Fitting an antibody to a flavobacterial oxidase family protein

This site poses a problem of mixed chemistry. Leucine, isoleucine and aromatic side chains lie among serines, threonines, glutamates and exposed backbone, so a binder has to cover greasy surface without stranding the polar groups beside it. The target was a pyridoxamine 5'-phosphate oxidase family protein from Flavobacteriales, possibly just one domain of it, and the binder was an antibody Fv. All structures and binding outcomes here were computed, not measured.

Target sequence: MKLTAEIKDSLSTSVLCWLATSSAENIPNVSPKEIFSYFENDSIIVANIASPQTVRNIKQNKNVCISFIDILKQKGFQLKGTAEVIEKSSSEFSKMENILTS

Starting antibody: VH: EVQLVESGAEVKKPGSSVKVSCMASGGIAAIDVISWVRQAPGQGLEWMGGIFPTFDKANYAQKFQGRVTITADASTSTVYMELSSLRSEDTAVYYCARAKKRKPPLGGISGLDVWGQGTTVTVSS VL: QSALTQPASLSGSPGQSITISCSGSSSNMENPKSLSWYQQHPGKAPKLIIYDASKRPSGVSDRLSGSKSGTTASLTISGLQAEDEADYYCSSSGPNNTVVFGGGTKLTVL

Predicted structure:
């Protein structure tokens, strides 16, 4: 999946996005996320803070949906895909952290 | 509304260290960045460094690199600034101030919209 | 001297408009969303009066306005009042959450 320029722009200007996950038992969970960015042309990095159910769900079921909206422009997006948890011990963690903190 | 409350005034001898606290009474939000800014008597504002507590990531002005350490304690919503090897020219008012992190790709922080009351540190022999 | 240059002092009479300049390098000034202005009365903490080069926080008078052209930012105060007598600082934020302040301008209202 490729992120369009319009999607990237909307991600950069949105204050919040909502990350939907589900358990292995198909119980849904939706949590707001304040710290996120697009990455390359096909990915979104999201900081997961104080949301342990999100992590548990992704480890059991990788399917996720991210939603965000610009209320003033009356435009929104729903992006479906698969997620992976990047732990602090991962060699990739510092790269992702630097993108979110720059 | 968030308020930043700093610890009380300090009198220190040259060569010692000082640690100033900055407590956010309304809590520290996920996108808050806390900066430390000092002002010597009759002088302008000087940025010392700051911390992005969500990531426990601090950065310092080159002038203070090696002498200043900024840390955060999420459980108490408090940020600390420690300045070592004090000299008389470190006599100043030390402010903590909050800004919101700007999102990539712009980066950096917004304006410092909440300020502590200031902590006077006097270094005298 | 700081990387952001301001006049050391300015004065004006009540009712006049004055403009405080802040000049920097292309690297300090390339992003207008990095620019802010602060007002400081004696004995008080600084107060944010302009952010993103031209926006006012809630509660800041519309007599204060900011602009940027090239490597120069400007703070304009119209209808000067005694309460505008203060020190004014411009500021820029850069990569890794760095902050730079100008040297400050003492504004006197005569």
């Amino acid at each position: 999946m490729k992120l369009t320029a319009e999607i990237k722009d909307s991600l950069s200007t949105s204050v919040l996005c909502w990350l939907a996950t589900s358990s292995a038992e198909n119980i849904p969970n939706v949590s707001p996320k304040e710290i996120f960015s697009y990455f390359e042309n096909d990915s979104i990095i999201v900081a997961n803070i104080a949301s342990p159910q999100t992590v548990r769900n992704i480890k059991q079921n990788k399917n996720v949906c991210i939603s965000f909206i610009d209320i003033l422009k009356q435009k929104g997006f729903q992006l479906k895909g698969t997620a992976e948890v990047i732990e602090k011990s991962s060699s990739e963690f510092s790269k992702m952290e630097n993108i979110l903190t720059s | 509304e968030v308020q930043l409350v700093e610890s009380g005034a300090e009198v220190k001898k040259p060569g010692s260290s000082v640690k100033v606290s900055c407590m956010a009474s309304g809590g520290i939000a996920a996108i808050d960045v806390i900066s430390w800014v000092r002002q010597a008597p009759g002088q302008g504002l000087e940025w010392m460094g700051g911390i992005f507590p969500t990531f426990d990531k601090a950065n310092y002005a080159q002038k203070f690199q090696g002498r200043v350490t900024i840390t955060a304690d999420a459980s108490t919503s408090t940020v600390y600034m420690e300045l070592s090897s004090l000299r008389s020219e470190d006599t100043a008012v030390y402010y903590c101030a909050r800004a919101k992190k700007r999102k990539p790709p712009l980066g950096g922080i917004s304006g410092l919209d909440v300020w502590g009351q200031g902590t006077t540190v006097t270094v005298s022999s | 001297q700081s990387a952001l240059t301001q006049p050391a002092s300015l004065s004006g009479s009540p009712g006049q408009s004055i403009t405080i300049s802040c000049s920097g390098s292309s690297s300090n000034m390339e992003n207008p969303k990095s620019l802010s202005w602060y007002q400081q009365h004696p004995g008080k903490a600084p107060k944010l009066i302009i952010y993103d080069a031209s926006k006012r926080p809630s509660g800041v008078s519309d007599r204060l306005s900011g602009s940027k052209s090239g490597t120069t930012a400007s703070l304009t105060i119209s209808g000067l009042q005694a309460e505008d007598e203060a020190d004014y600082y411009c500021s820029s934020s850069g990569p890794n959450n760095t902050v730079v302040f100008g040297g400050g301008t003492k504004l006197t209202v005569l």

Residues are numbered sequentially along each chain, not by an antibody scheme. At the start, the heavy chain's CDR-H1 and CDR-H2 gathered around target I35 and T101, while CDR-H3 reached target L11, S12, S14, F36 and S37 and the last two residues, T101 and S102. Each step edited the parent sequence, the best design so far, and was compared with it. Only improvements were carried forward.

Step 1. With heavy A30R/G108D, the predicted verdict for binding was impairment. Heavy A30, in CDR-H1, had grazed target E34 and I35, and heavy G108, in CDR-H3, had made a backbone-to-backbone hydrogen bond with target S102. The variant had no reliable pose. Arginine might have suited the glutamate, and aspartate might have strained a loop that used glycine's flexibility, but their effects could not be separated.

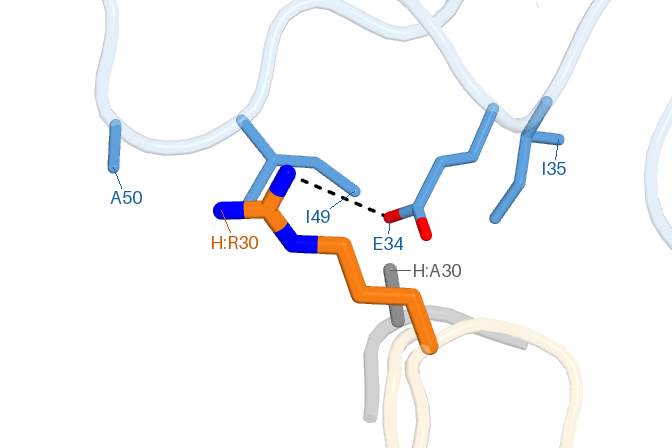
Heavy A30R near target E34, I35, I49 and A50, with the old side chain in gray, the new one in orange and target residues in blue. These views use one predicted model apiece and draw its polar contacts as dashes; a bond that most other predictions lack is treated as absent in the text.

Step 2. After heavy A30N, the modelled interface was plausibly much less stable. Asparagine can donate a hydrogen bond to a carboxylate such as that of target E34, yet the complex could no longer be placed with confidence. Alanine's faint contacts did not explain so large a drop.

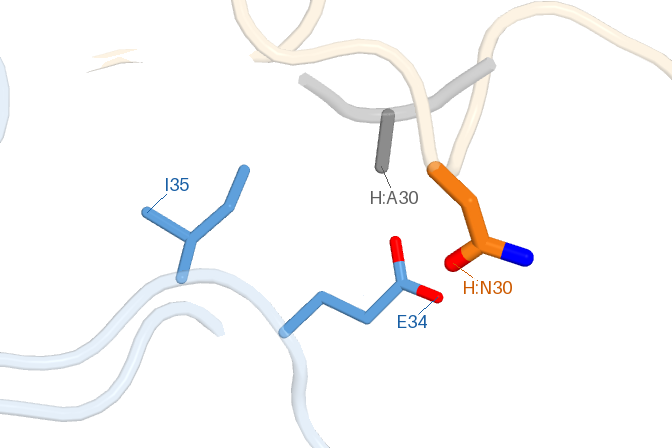
Heavy A30N beside target E34 and I35.

Step 3. Light P95R left the binder about as potent as the parent sequence in the prediction. Proline and arginine alike only brushed target S102 from CDR-L3. That such different side chains behaved the same suggested a position at the rim, with room to spare.

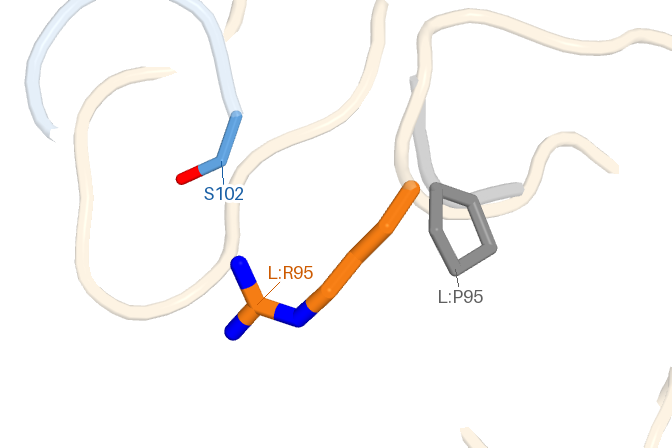
Light P95R beside target S102.

Step 4. The heavy A30P variant seemed, by computation, to bind more strongly, and it became the parent sequence. Proline packed against target E34, which alanine had only grazed. In CDR-H3, heavy P104 gained contact with target L100 and heavy P105 with target Y38, although heavy K101 lost its hydrogen bond to the backbone of target T101. Proline restricts the backbone, so it may have steadied CDR-H1 and let the whole antibody seat a little differently.

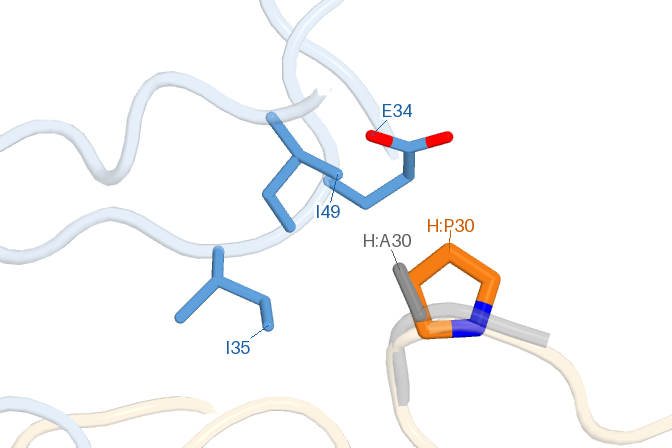
Heavy A30P with target E34, I35 and I49.

Step 5. Introducing heavy F52Y/G107T increased the predicted affinity, and both edits were carried forward. The tyrosine in CDR-H2 kept phenylalanine's packing on target T101, while the threonine in CDR-H3 rested on target S102, which glycine had hardly reached. Light N96 gained a backbone hydrogen bond to target S102, and heavy F55 lost contact with target L100. A closer fit around the target's tail was a plausible cause, though neither edit was tested alone.

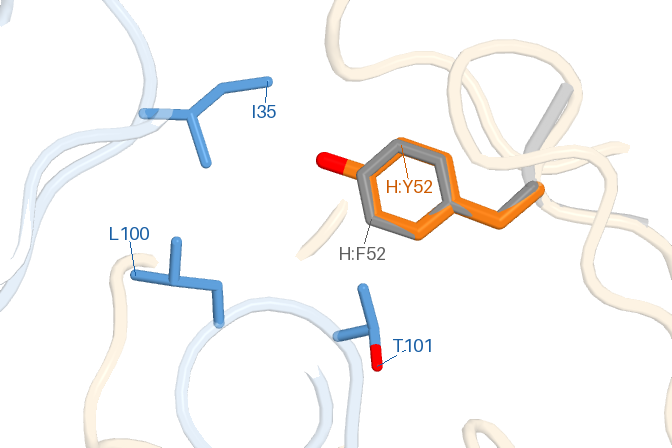
Heavy F52Y with target I35, L100 and T101.

Step 6. Heavy P30N was predicted to be strongly affinity-lowering. The asparagine found no lasting partner in place of proline's contact with target E34, and neighbouring heavy I31 came off target I35. In this sequence, the edit appeared to loosen CDR-H1 beyond the position it changed.

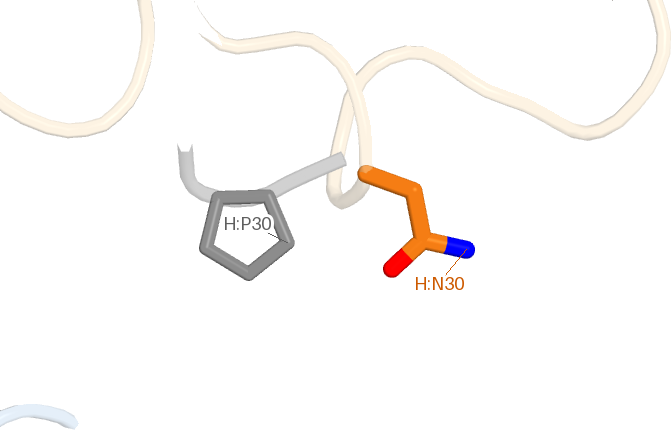
Heavy P30N, with the old binder laid onto the new pose and no target residue near enough to draw.

Step 7. For light P95S, the computed verdict was essentially no change. Serine skimmed target S102 just as proline had. Like arginine earlier, it suggested that neither the ring nor the size of this side chain mattered much.

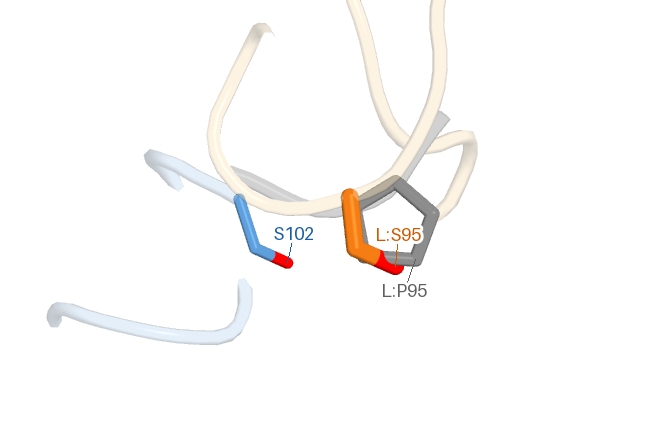
Light P95S beside target S102.

Step 8. The predicted interface after heavy K101L/P104M was far less stable. Heavy K101 had lain against target T101 and hydrogen-bonded to the backbone of target S102, while heavy P104 had packed on target L100. No dependable pose emerged. Leucine lacks lysine's amino group, and methionine, though greasy, cannot constrain a loop as proline does. Either loss could have been responsible.

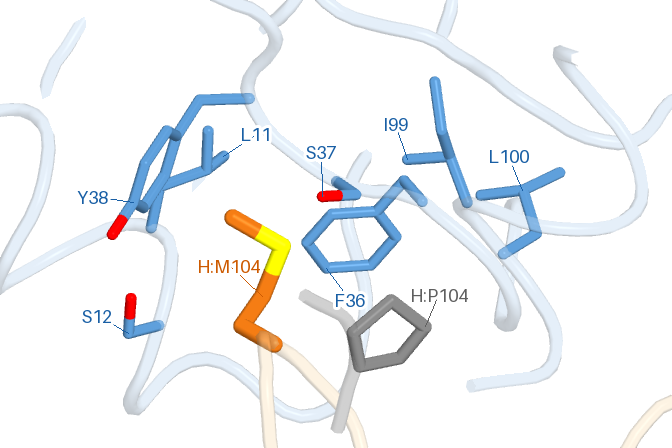
Heavy P104M among target L11, S12, F36, S37, Y38, I99 and L100.

Step 9. Heavy Y52K/light G94A was expected to make the binder much less potent. Heavy Y52 had covered target T101, and light G94 had just reached target S102; the variant's position was uncertain. Trading a flat ring for a flexible, charged chain may have spoiled the packing, but an added methyl group could also have distorted CDR-L3.

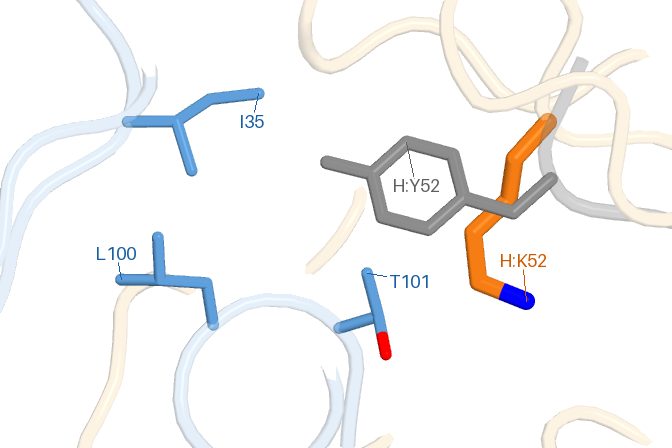
Heavy Y52K with target I35, L100 and T101.

Step 10. In the model, the heavy F55E/G108A variant appeared to bind far less strongly. Heavy F55 had nestled among target I35, A47, E97 and T101, and heavy G108 had bonded to the backbone of target S102. The variant did not settle convincingly. Glutamate would bring charge into a partly hydrophobic patch, next to another acid. Still, this was also the second unfavorable pair to replace heavy G108, so the glycine may have mattered too.

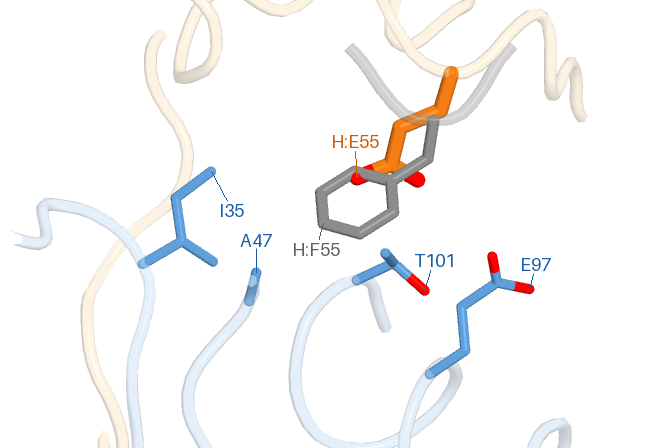
Heavy F55E, laid onto the earlier design's pose, with target I35, A47, E97 and T101.

Step 11. Introducing heavy K103A/P104E/light P95Y sharply decreased the computed affinity. Heavy K103 had stretched along target S12, S14 and F36, hydrogen-bonding to the backbone of target S14. No trustworthy pose remained, but alanine could offer neither that reach nor a side-chain donor, and glutamate was an unlikely partner for target L100. Since light 95 had tolerated other edits, suspicion fell mainly on the heavy pair.

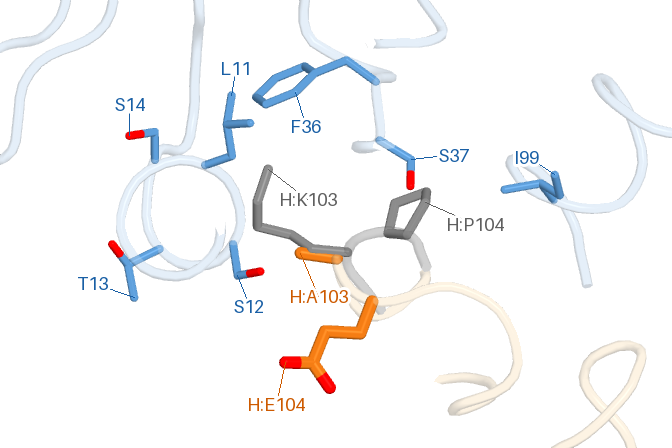
Heavy K103A/P104E, laid onto the earlier design's pose, with target L11, S12, T13, S14, F36, S37 and I99.

Step 12. Heavy K103L/light N97Y was strongly affinity-lowering in the prediction. Leucine packed on target I35 and F36 but gave up lysine's contacts with target S12 and S14, including the hydrogen bond. Tyrosine only grazed target T101, whose backbone light N97 had bonded, and light N96 lost its bond to target S102. Together, the edits suggested that hydrophobic bulk was a poor substitute for polar links to the target's backbone.

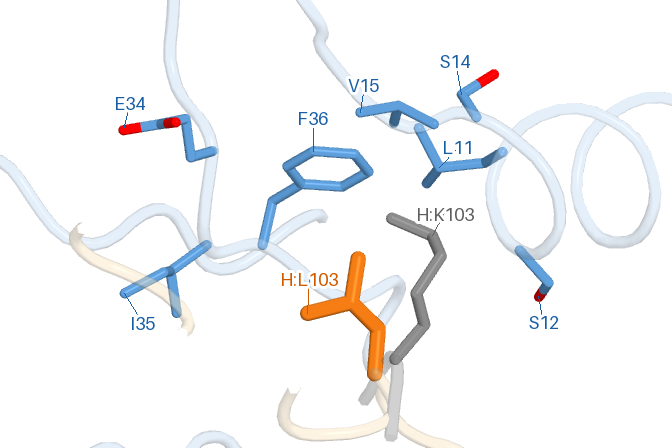
Heavy K103L among target L11, S12, S14, V15, E34, I35 and F36.

Step 13. With heavy P30N/I31T/S110N, the predicted verdict was improvement, and this became the parent sequence. Heavy N30 now hydrogen-bonded to target E34, and heavy T31 preserved the packing on target I35. Heavy 110 made no consistent target contact before or after. P30N alone had fared very badly on the same parent in step 6, so one or both companions changed its effect. The smaller threonine next door may have let asparagine reach the glutamate, though an indirect role for heavy N110 could not be excluded.

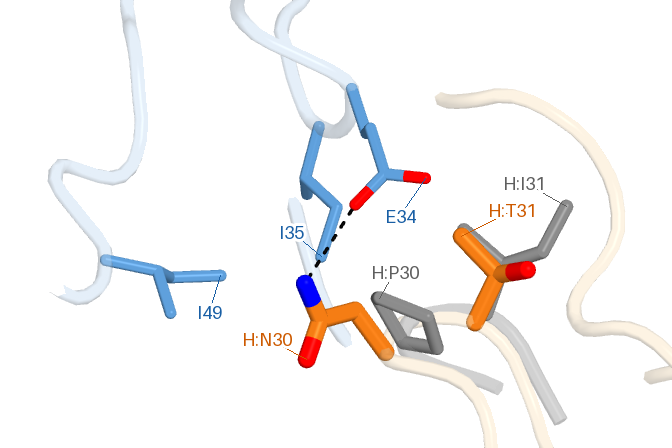
Heavy P30N/I31T with target E34, I35 and I49.

Step 14. After heavy P104L/light G94A/N96L, the computed interface was much less stable. Heavy P104 had met target L100, light G94 had lightly touched target S102, and light N96 had made a backbone hydrogen bond there. The resulting pose was too uncertain to read. Leucine should suit a leucine partner, so altered loop shape was a plausible explanation, in either CDR-H3 or CDR-L3.

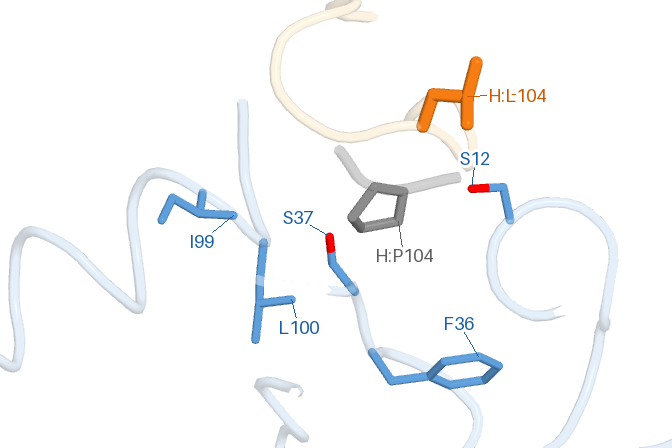
Heavy P104L with target S12, F36, S37, I99 and L100.

Step 15. Heavy Y52V/P105L/light N97S rendered the binder far less potent in the model. The edits removed the aromatic ring on target T101, the proline against target Y38, and the asparagine bonded to the backbone of target T101. Valine and serine may have been too short, and leucine too flexible, but with no secure pose the blame could not be divided.

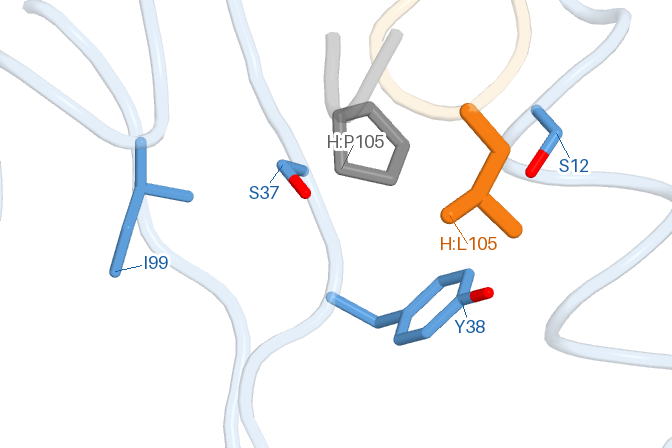
Heavy P105L with target S12, S37, Y38 and I99.

Step 16. The heavy L106D/L112M/light P95S variant was predicted to bind about as strongly as the parent sequence and was not kept. Neither heavy position engaged the target steadily in either form, which probably explained why even a new charge was tolerated. Light 95 still brushed target S102. Light N96 lost its hydrogen bond to that residue, so this bond appeared dispensable.

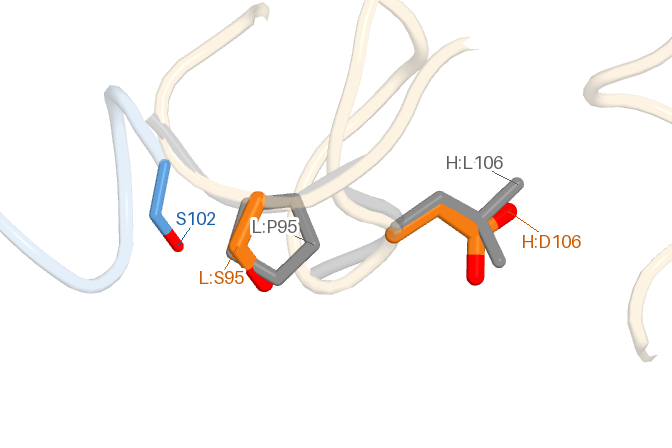
Light P95S and heavy L106D, with target S102.

Step 17. Introducing heavy F55L/P104R/light P95V greatly decreased the expected affinity, and no credible pose was found. Leucine offered less surface than phenylalanine to target I35, A47, E97 and T101, while arginine put a long, charged chain where proline had met target L100. Light 95 had been marginal, making the heavy edits the likelier causes.

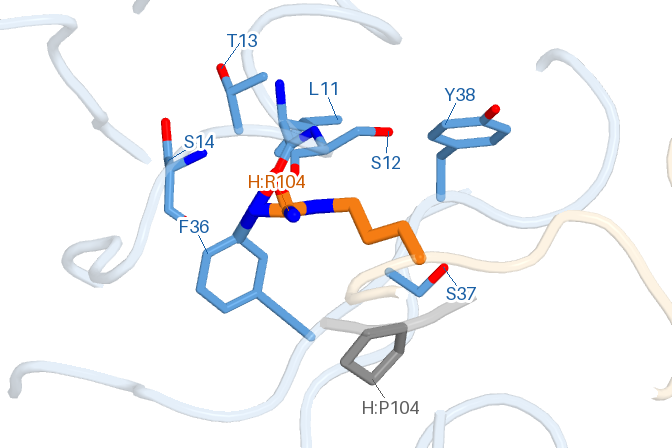
Heavy P104R among target L11, S12, T13, S14, F36, S37 and Y38.

The best design came from step 13. It differed from the start by heavy A30N/I31T/F52Y/G107T/S110N, with the light chain unchanged, and was predicted to bind far better, with a confidently modelled interface.

Final antibody: VH: EVQLVESGAEVKKPGSSVKVSCMASGGIANTDVISWVRQAPGQGLEWMGGIYPTFDKANYAQKFQGRVTITADASTSTVYMELSSLRSEDTAVYYCARAKKRKPPLTGINGLDVWGQGTTVTVSS VL: QSALTQPASLSGSPGQSITISCSGSSSNMENPKSLSWYQQHPGKAPKLIIYDASKRPSGVSDRLSGSKSGTTASLTISGLQAEDEADYYCSSSGPNNTVVFGGGTKLTVL

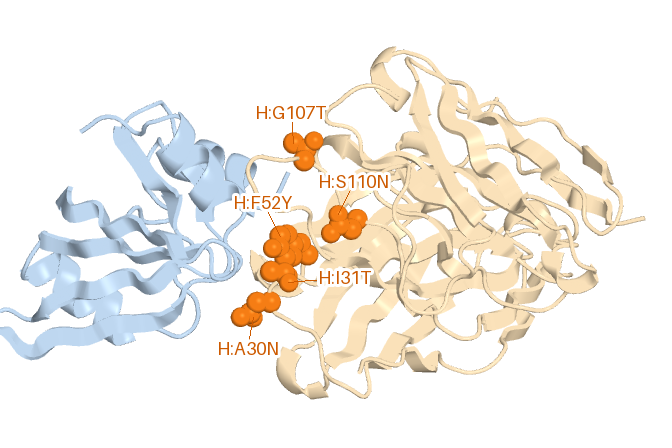
The final complex, with the target in pale blue, the binder in pale orange and side chains that differ from the start as orange spheres.

The predictions favored a binder that surrounded target T101 and S102 while also holding target E34, I35 and F36. For packing, that meant an aromatic ring at heavy 52 on target T101, phenylalanine at heavy 55 in the patch around target I35, and prolines at heavy 104 and 105 against target L100 and Y38. Heavy T54 covered target I49, and heavy T107 and G108 fitted against target S102.

The favored polar contacts went largely to backbone: heavy K103 to target L11 and S14, heavy K101 to target S102, and light N97 to target T101, which heavy K57 also bonded. Facing target E34, heavy 30 did well as proline, or as asparagine when heavy T31 and N110 came with it. Light 95 and heavy 106 and 112 looked more forgiving.

The predictions argued against asparagine at heavy 30 on its own, and against designs that made those lysines hydrophobic, put charge into the aromatic positions, or replaced heavy P104, P105 or G108. Most of those edits came in groups, so the warnings are firmer for the combinations than for any single residue.